Client: What surface does my 64-residue minibinder cover on its target, a DUF1877 family protein from Corynebacterium?
Target: MSVGVFFRLSDAEVSPLLNFDGCGKQLVQFLSDMQEQYVDSACEVDTAWDPIHCSLNPFEENQPLDHKAVVSGAHCLLDDIHIGWVTHLDPEQVKKVHSFLDELTDERFTRCYNVMPENLRNPEYGPQECASALGWLEKLRVFYGLAAQESKHVIFSVAF
Starting binder: SEEREALIELILILLAHITDIEDRIMLYFILRKLQSNDDDDYLEEYIEIVEEIIYRNFFGAGIQ

In silico complex, binder last:
């Protein structure tokens, strides 16, 4: 299951990931092991990372909005359809994303979700998907607040 | 390419009908790759994945 996990990491903790000398499968396994060791530093958001990302980063836009790095990060460590997707934000970028999330109301997120073309929303579970995403977004907002306060890096990871 | 554009159109059609969360995640991921990149090197691979998604959603109940 494509469960997304966000990690808030110190410089020392992120360094092995930024300098990773293994294949993508080893990177995803390393992050899976890290999640078990650093339970308090990890924020699991189930599959909700996807509708959050889609609502904040519309398809077919030539000019993506600059505050949409919530999931996609600023630097991609792995982008492999058979293995997973791993992204990175440095502490200054984390502060910017936190600022954006802090200003993002539930009403604005709901409008972003509902402005998507209908076929880009779940045809059966659209309203439930949006409501669920709002719950996970609040957990993520709290997580980014902690990361910003601690001057931490953020790593997003999902295995396919 | 014509194949790339045809695959994009197919994915948009599939997203109107497929409700499985995991399959939708994969379709979105492929869609973003196709729309942000002119490189067709992985196109055959994407087609195979999309075909498996079609099979699973429209034929898989009788085969699995």
């Amino acid at each position: 299951m494509s469960v997304g996990v966000f990690f808030r990491l110190s410089d020392a903790e992120v360094s092995p990931l930024l300098n990773f000398d293994g294949c993508g499968k080893q990177l995803v396994q390393f992050l899976s092991d890290m999640q078990e060791q650093y339970v308090d530093s990890a924020c699991e958001v189930d599959t909700a990372w996807d509708p959050i990302h889609c609502s904040l980063n519309p398809f077919e836009e030539n000019q993506p909005l600059d505050h949409k790095a919530v999931v996609s990060g600023a630097h991609c460590l792995l982008d492999d359809i058979h293995i997973g997707w791993v992204t990175h934000l440095d502490p200054e970028q984390v502060k910017k994303v936190h600022s954006f999330l802090d200003e993002l109301t539930d009403e604005r997120f709901t409008r972003c979700y509902n402005v998507m073309p209908e076929n880009l929303r779940n045809p059966e579970y659209g309203p439930q998907e949006c409501a669920s995403a709002l719950g996970w977004l609040e957990k993520l907002r709290v997580f980014y607040g902690l990361a910003a306060q601690e001057s931490k890096h953020v790593i997003f990871s999902v295995a396919f | 390419s014509e194949e790339r554009e045809a695959l994009i159109e197919l994915i948009l059609i599939l997203l109107a009908h497929i409700t499985d969360i995991e399959d939708r995640i994969m379709l979105y991921f492929i869609l973003r790759k196709l729309q942000s990149n002119d490189d067709d090197d992985y196109l055959e691979e994407y087609i195979e994945i999309v075909e498996e998604i079609i099979y699973r959603n429209f034929f898989g109940a009788g085969i699995q």

Consultant: Mainly through its second helix, it covers the target's N-terminus, acidic D50 and D79, hydrophobic F59, I81, W85 and F160, and the stretch from N119 to E124. All structures and outcomes here are computed, so real binding may differ. Mutated residues are always the binder's, and the partners they touch are the target's. Each round builds on the best design so far, and only improvements carry forward.

Client: Y28 touches D50, C54, F59 and L120; F29 touches I81, W85 and F160; K33 pairs with D79; E45 hydrogen-bonds to H82. Is binding impaired by Y28->D, F29->V, K33->R and E45->N?

Consultant: Yes, severely, in the prediction, and no reliable pose emerges. Aspartate beside the target's D50 may be repelled, and valine may underfill the hydrophobic patch.

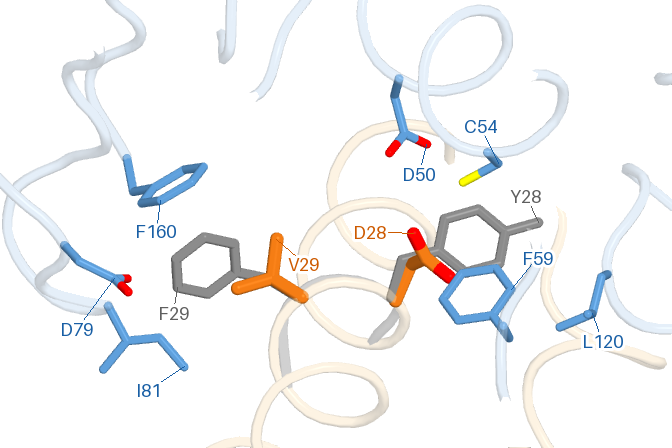
Y28->D and F29->V overlaid on the earlier pose near D50 and F160, with old side chains gray, new ones orange and target residues blue. Only one of the repeated predictions is pictured each time, with dashes for its possible hydrogen bonds; only those that persist from model to model count as bonds in the text.

Client: I25 touches S2, T47, W49 and D50, Y28 lies against D50, and I49 meets I81. Do I25->A, Y28->R and I49->V gain affinity?

Consultant: Yes, predicted affinity improves, and all three stay. R28 forms salt bridges with D50 and E129 while still touching C54, F59 and L120. A25 retains W49 and D50, and V49 retains I81. Charge pairing is a plausible cause, though it isn't isolated.

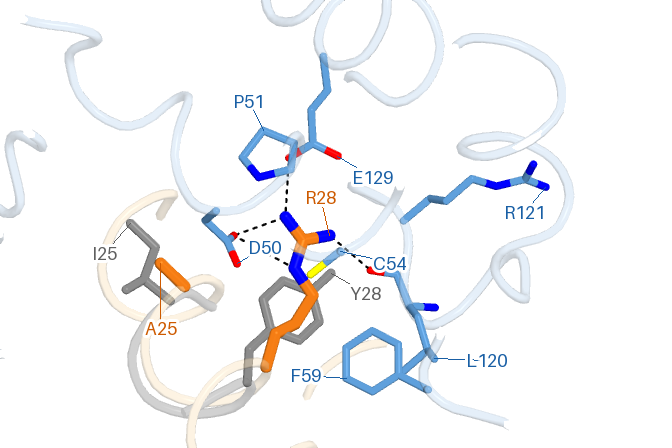
Y28->R and I25->A near the target's D50 and E129.

Client: L15 grazes N119, L120 and P123, and A25 sits against W49 and D50. Is the variant with L15->W and A25->K a poorer binder?

Consultant: Yes, it is predicted to be far poorer. W15 packs against those same neighbors, while K25 reaches M1, T47, P123 and E124, and the binder's R28 loses F59. The extra bulk may displace the helix, despite a new salt bridge to E124.

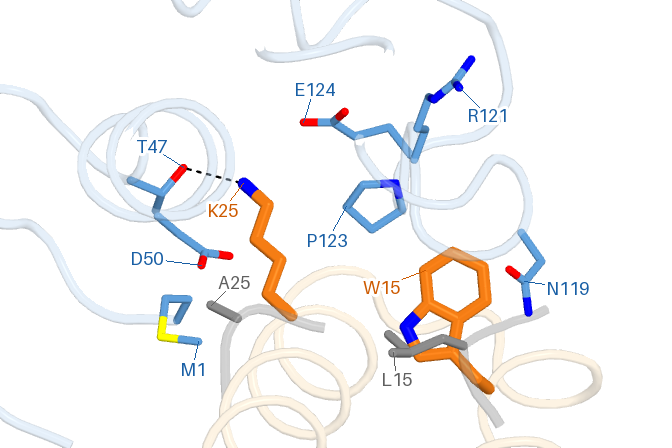
A25->K and L15->W near the target's E124 and N119.

Client: R24 hydrogen-bonds to the backbone of L120 and R121, and V49 touches I81. If I order R24->T with V49->N, is binding better or worse?

Consultant: Neither; the prediction is about the same. T24 only brushes D50 and N122, and N49 still meets I81. The arginine's hydrogen bonds appear dispensable.

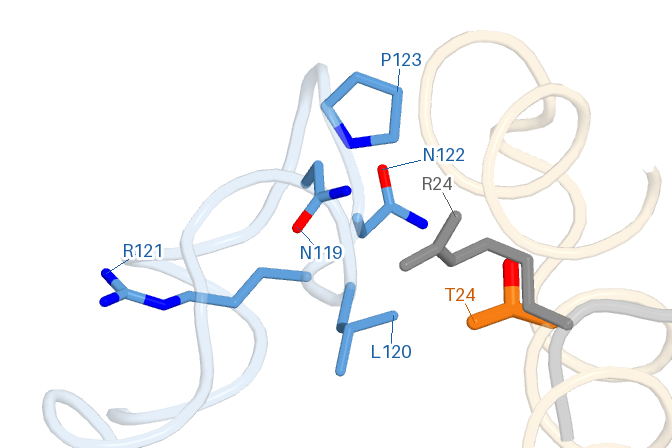
R24->T beside the target's L120, R121 and N122.

Client: L12 contacts N119 and L120, L31 touches F59 and L120, and Y46 touches I81. Would L12->E, L31->Y and Y46->I hurt?

Consultant: No real effect is expected. Y31 keeps both partners, while E12 and I46 almost lose theirs, suggesting those two contacts contribute little.

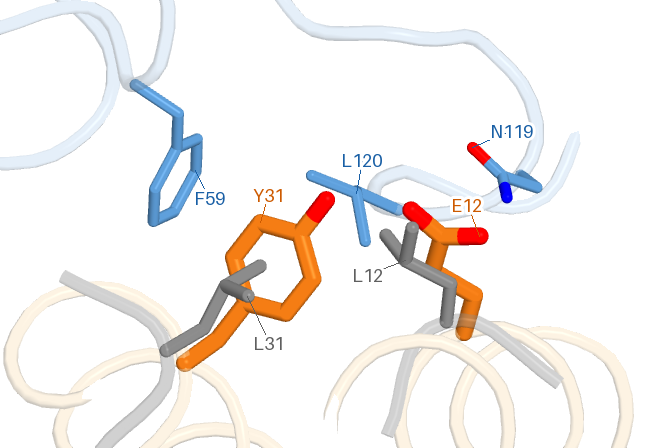
L31->Y and L12->E near the target's F59, N119 and L120.

Client: M26 rests on F160, and F29 on I81, W85 and F160. Are M26->L and F29->L worth pursuing?

Consultant: Not for binding, which is predicted to be unchanged. Both leucines keep those partners, so this patch apparently accepts aliphatic side chains as well as an aromatic ring.

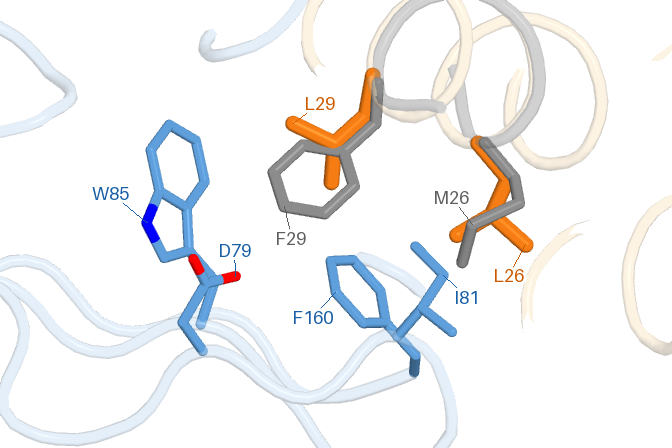
F29->L and M26->L by the target's I81, W85 and F160.

Client: L12 makes a backbone hydrogen bond to N119, and R24 bonds to L120 and R121. Is binding impaired by L12->Q and R24->K?

Consultant: No, modelled binding is preserved. Q12 keeps that bond, which needs no particular side chain, and K24 still bonds to the R121 backbone.

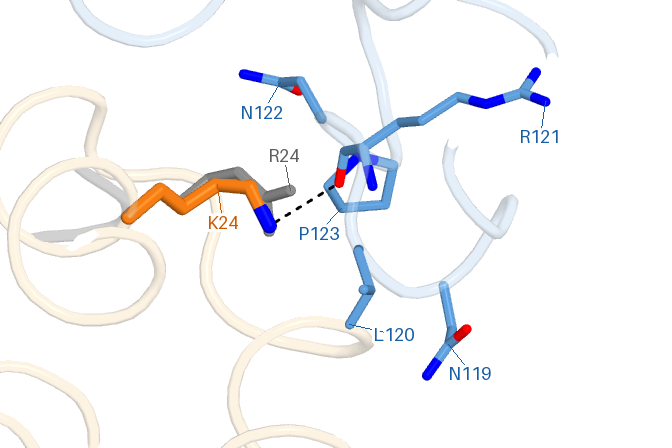
R24->K beside the target's R121, N122 and P123.

Client: I18 has no steady partner, R28 pairs with D50 and E129, F29 covers the W85 patch, and K33 pairs with D79. Do I18->V, R28->M, F29->L and K33->E gain affinity?

Consultant: No, predicted affinity falls sharply, with no dependable pose. Leucine at 29 is tolerated in an earlier round, so I suspect methionine's lack of polar bonding to D50, or glutamate facing acidic D79.

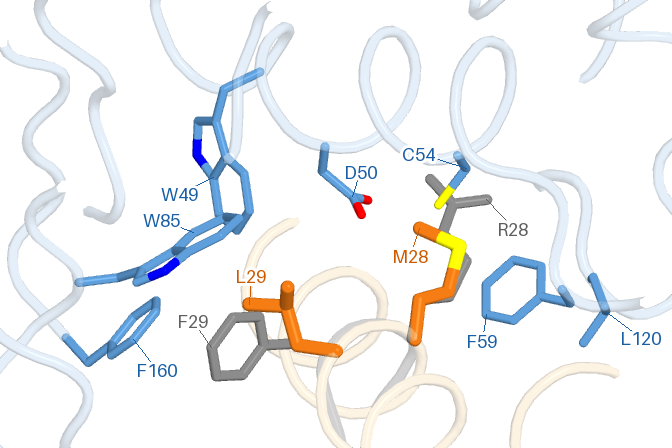
R28->M and F29->L overlaid on the earlier pose near the target's D50 and W85.

Client: L12 meets N119 and L120, E22 bonds to M1 and S2, R28 bridges D50 and E129, and Q35 skims F59. Do L12->K, E22->V, R28->D and Q35->N make a poorer binder?

Consultant: Yes, a much poorer one by prediction, and its placement is uncertain. D28 would face two acidic residues, and V22 lacks a side chain able to hydrogen-bond to the N-terminus. Either could matter.

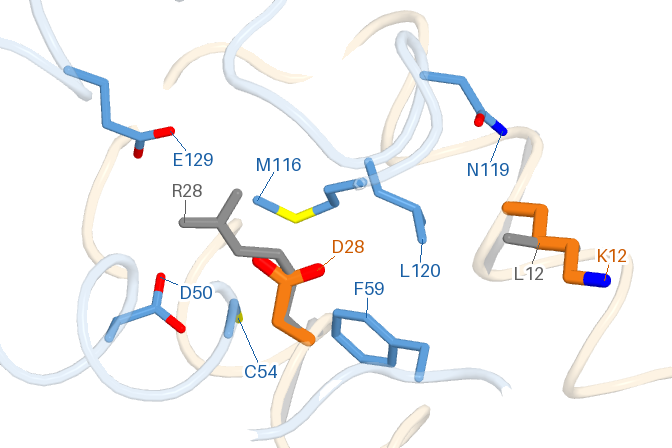
R28->D and L12->K overlaid on the earlier pose near the target's D50, E129 and N119.

Client: R28 holds D50 and E129, F29 and Y46 both touch I81, and E48 grazes H82. Would ordering R28->Y, F29->Y, Y46->F and E48->R give better or worse binding?

Consultant: Far worse, as computed, with no trustworthy pose. The salt bridges at 28 go, but the starting design has tyrosine there too, so that may not explain everything. A hydroxyl at 29 may sit badly in the hydrophobic patch.

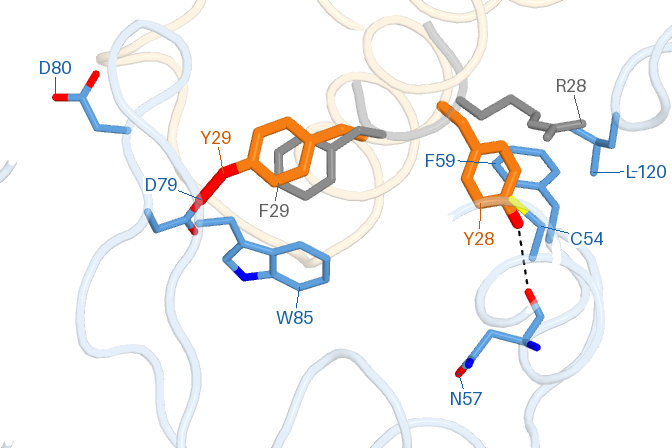
R28->Y and F29->Y near the target's F59, W85 and L120.

Client: R28 has those salt bridges, and L31 touches F59 and L120. Would R28->Q and L31->I hurt?

Consultant: No, the model suggests little effect. Q28 hydrogen-bonds to D50 and packs against C54 and F59, and I31 keeps F59. A neutral hydrogen-bond donor apparently suffices at 28.

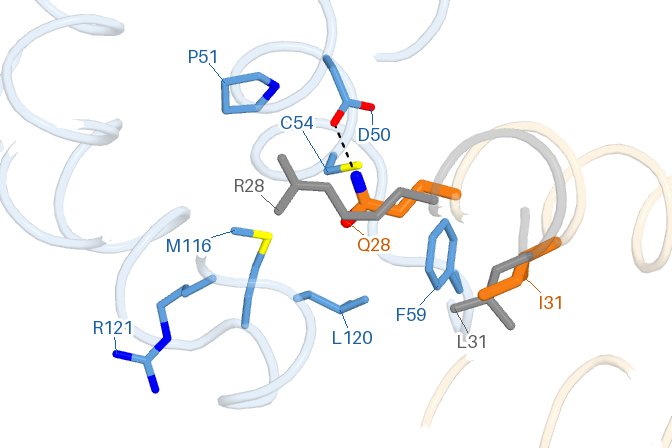
R28->Q and L31->I near the target's D50, C54 and F59.

Client: R32 touches H53, N57 and F59, while Y42 has no stable partner. Are R32->H and Y42->K worth pursuing?

Consultant: Yes, the variant is predicted to bind better, so both stay. H32 keeps a hydrogen bond to the N57 backbone and adds C54. K42 gains a salt bridge and a hydrogen bond to D79, plausibly helping by giving that acid another positive partner.

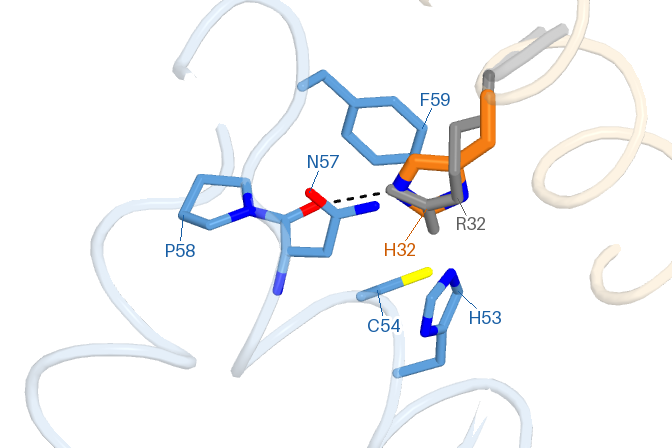
R32->H among the target's H53, C54, N57 and F59.

Client: L15 touches L120, and H32 contacts H53, C54, N57 and F59. Is binding impaired by L15->F and H32->Y?

Consultant: Yes, the prediction is weaker. F15 adds N119, but Y32 touches only H53 and W85. Losing C54, F59 and the N57 hydrogen bond may be the cost.

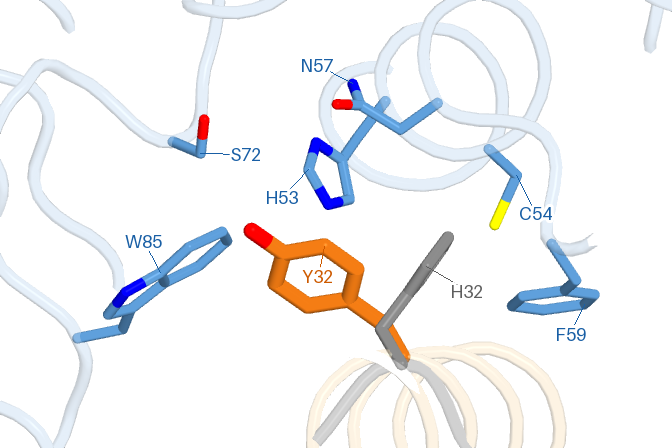
H32->Y near the target's H53, N57 and W85.

Client: L12 meets N119 and L120, R28 pairs with D50 and E129, F29 touches W85 and F160, and K42 holds D79. Do L12->N, R28->E, F29->I and K42->R gain affinity?

Consultant: No, expected affinity drops steeply, and the model finds no convincing pose. Again an acid at 28 would face acidic partners, though branched isoleucine at 29 may also fit poorly.

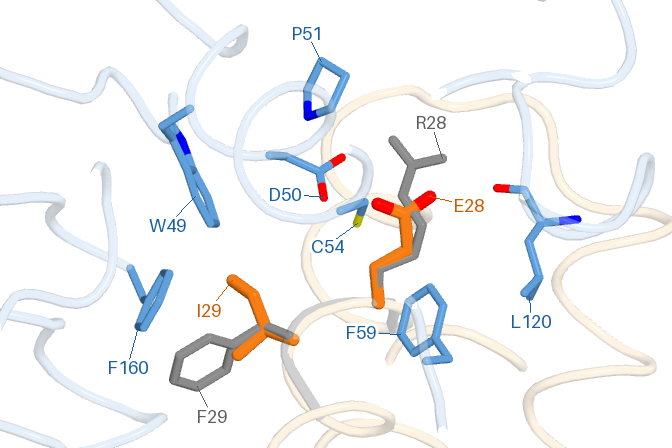
R28->E and F29->I overlaid on the earlier pose near the target's D50 and F160.

Client: L12 contacts N119 and L120, and R24 bonds to the backbone from N119 to R121. Do L12->H and R24->F make a poorer binder?

Consultant: Yes, far poorer in the model. H12 hardly reaches N119, and F24 lies against L120, R121 and N122. Since threonine is tolerated at 24, crowding by the ring seems likelier than lost hydrogen bonds, though H12 may contribute.

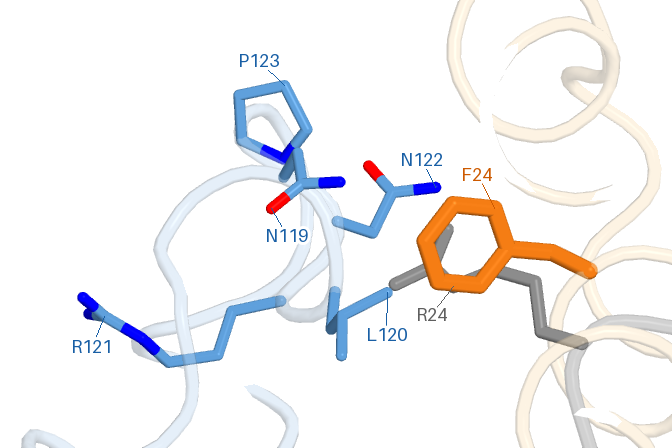
R24->F against the target's L120, R121 and N122.

Client: E22 contacts M1 and S2, H32 bonds to N57, and Q35 touches F59. Should I expect better or worse binding if I order E22->D, H32->R and Q35->I?

Consultant: Neither; predicted binding is similar. D22 holds the N-terminus, R32 keeps the N57 bond, and I35 keeps F59. That hints that the earlier gain owes more to K42 than to H32.

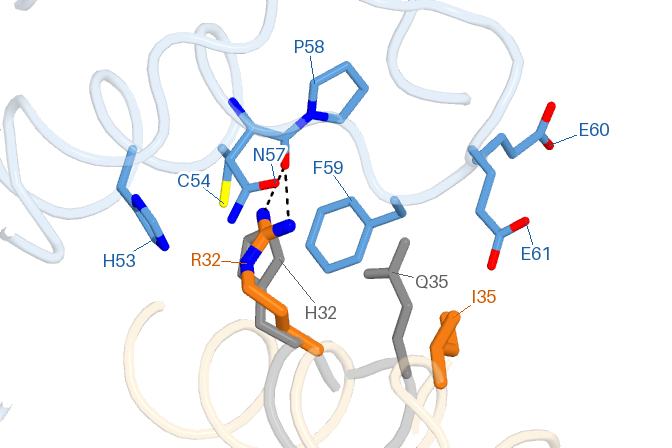
H32->R and Q35->I near the target's H53, N57 and F59.

Client: E22 meets M1 and S2, R24 bonds along N119 to R121, M26 touches I81 and F160, and S36 has no lasting contact. Would E22->D, R24->V, M26->V and S36->E hurt?

Consultant: No, they are predicted to help, and all four stay. D22 keeps its partners, V24 scarcely touches the target, V26 keeps F160, and E36 gains a hydrogen bond to N57. The binder's T19 also bonds to N122. These new bonds may explain the gain, but no single mutation can be credited.

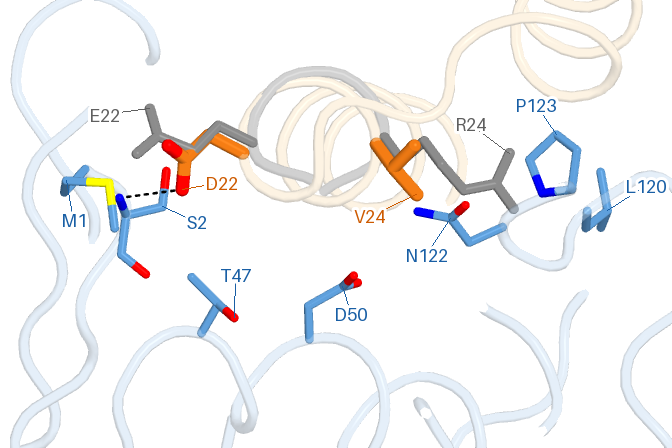
R24->V and E22->D near the target's N122, M1 and S2.

Client: Which design comes out best overall?

Consultant: That last one, predicted to bind far better than the start, with a confidently modelled interface: SEEREALIELILILLAHITDIDDVAVLRFILHKLQENDDDDKLEEYIEVVEEIIYRNFFGAGIQ

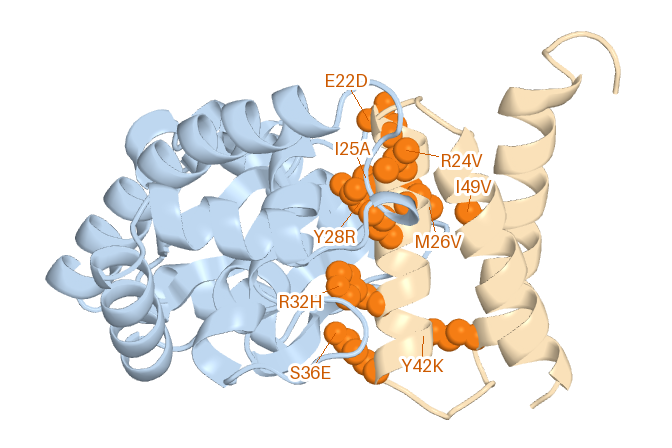
The final complex, with the target pale blue, the binder pale orange and side chains that differ from the start as orange spheres.

Client: So what does this target want from a binder?

Consultant: The predictions favor a second helix with arginine or glutamine at 28 to engage D50, phenylalanine or leucine at 29 against W85 and F160, and histidine or arginine at 32 bonding to N57. Around that core, they favor lysines at 33 and 42 facing D79, an acid at 22 by the N-terminus, alanine at 25, and perhaps glutamate at 36.

They disfavor acids at 28 above all. Variants with an acid at 33, lysine at 25, aromatics at 15 or 24, tyrosine at 32, or valine, isoleucine or tyrosine at 29 also fare poorly. Each comes with other mutations, so these warnings remain inferences.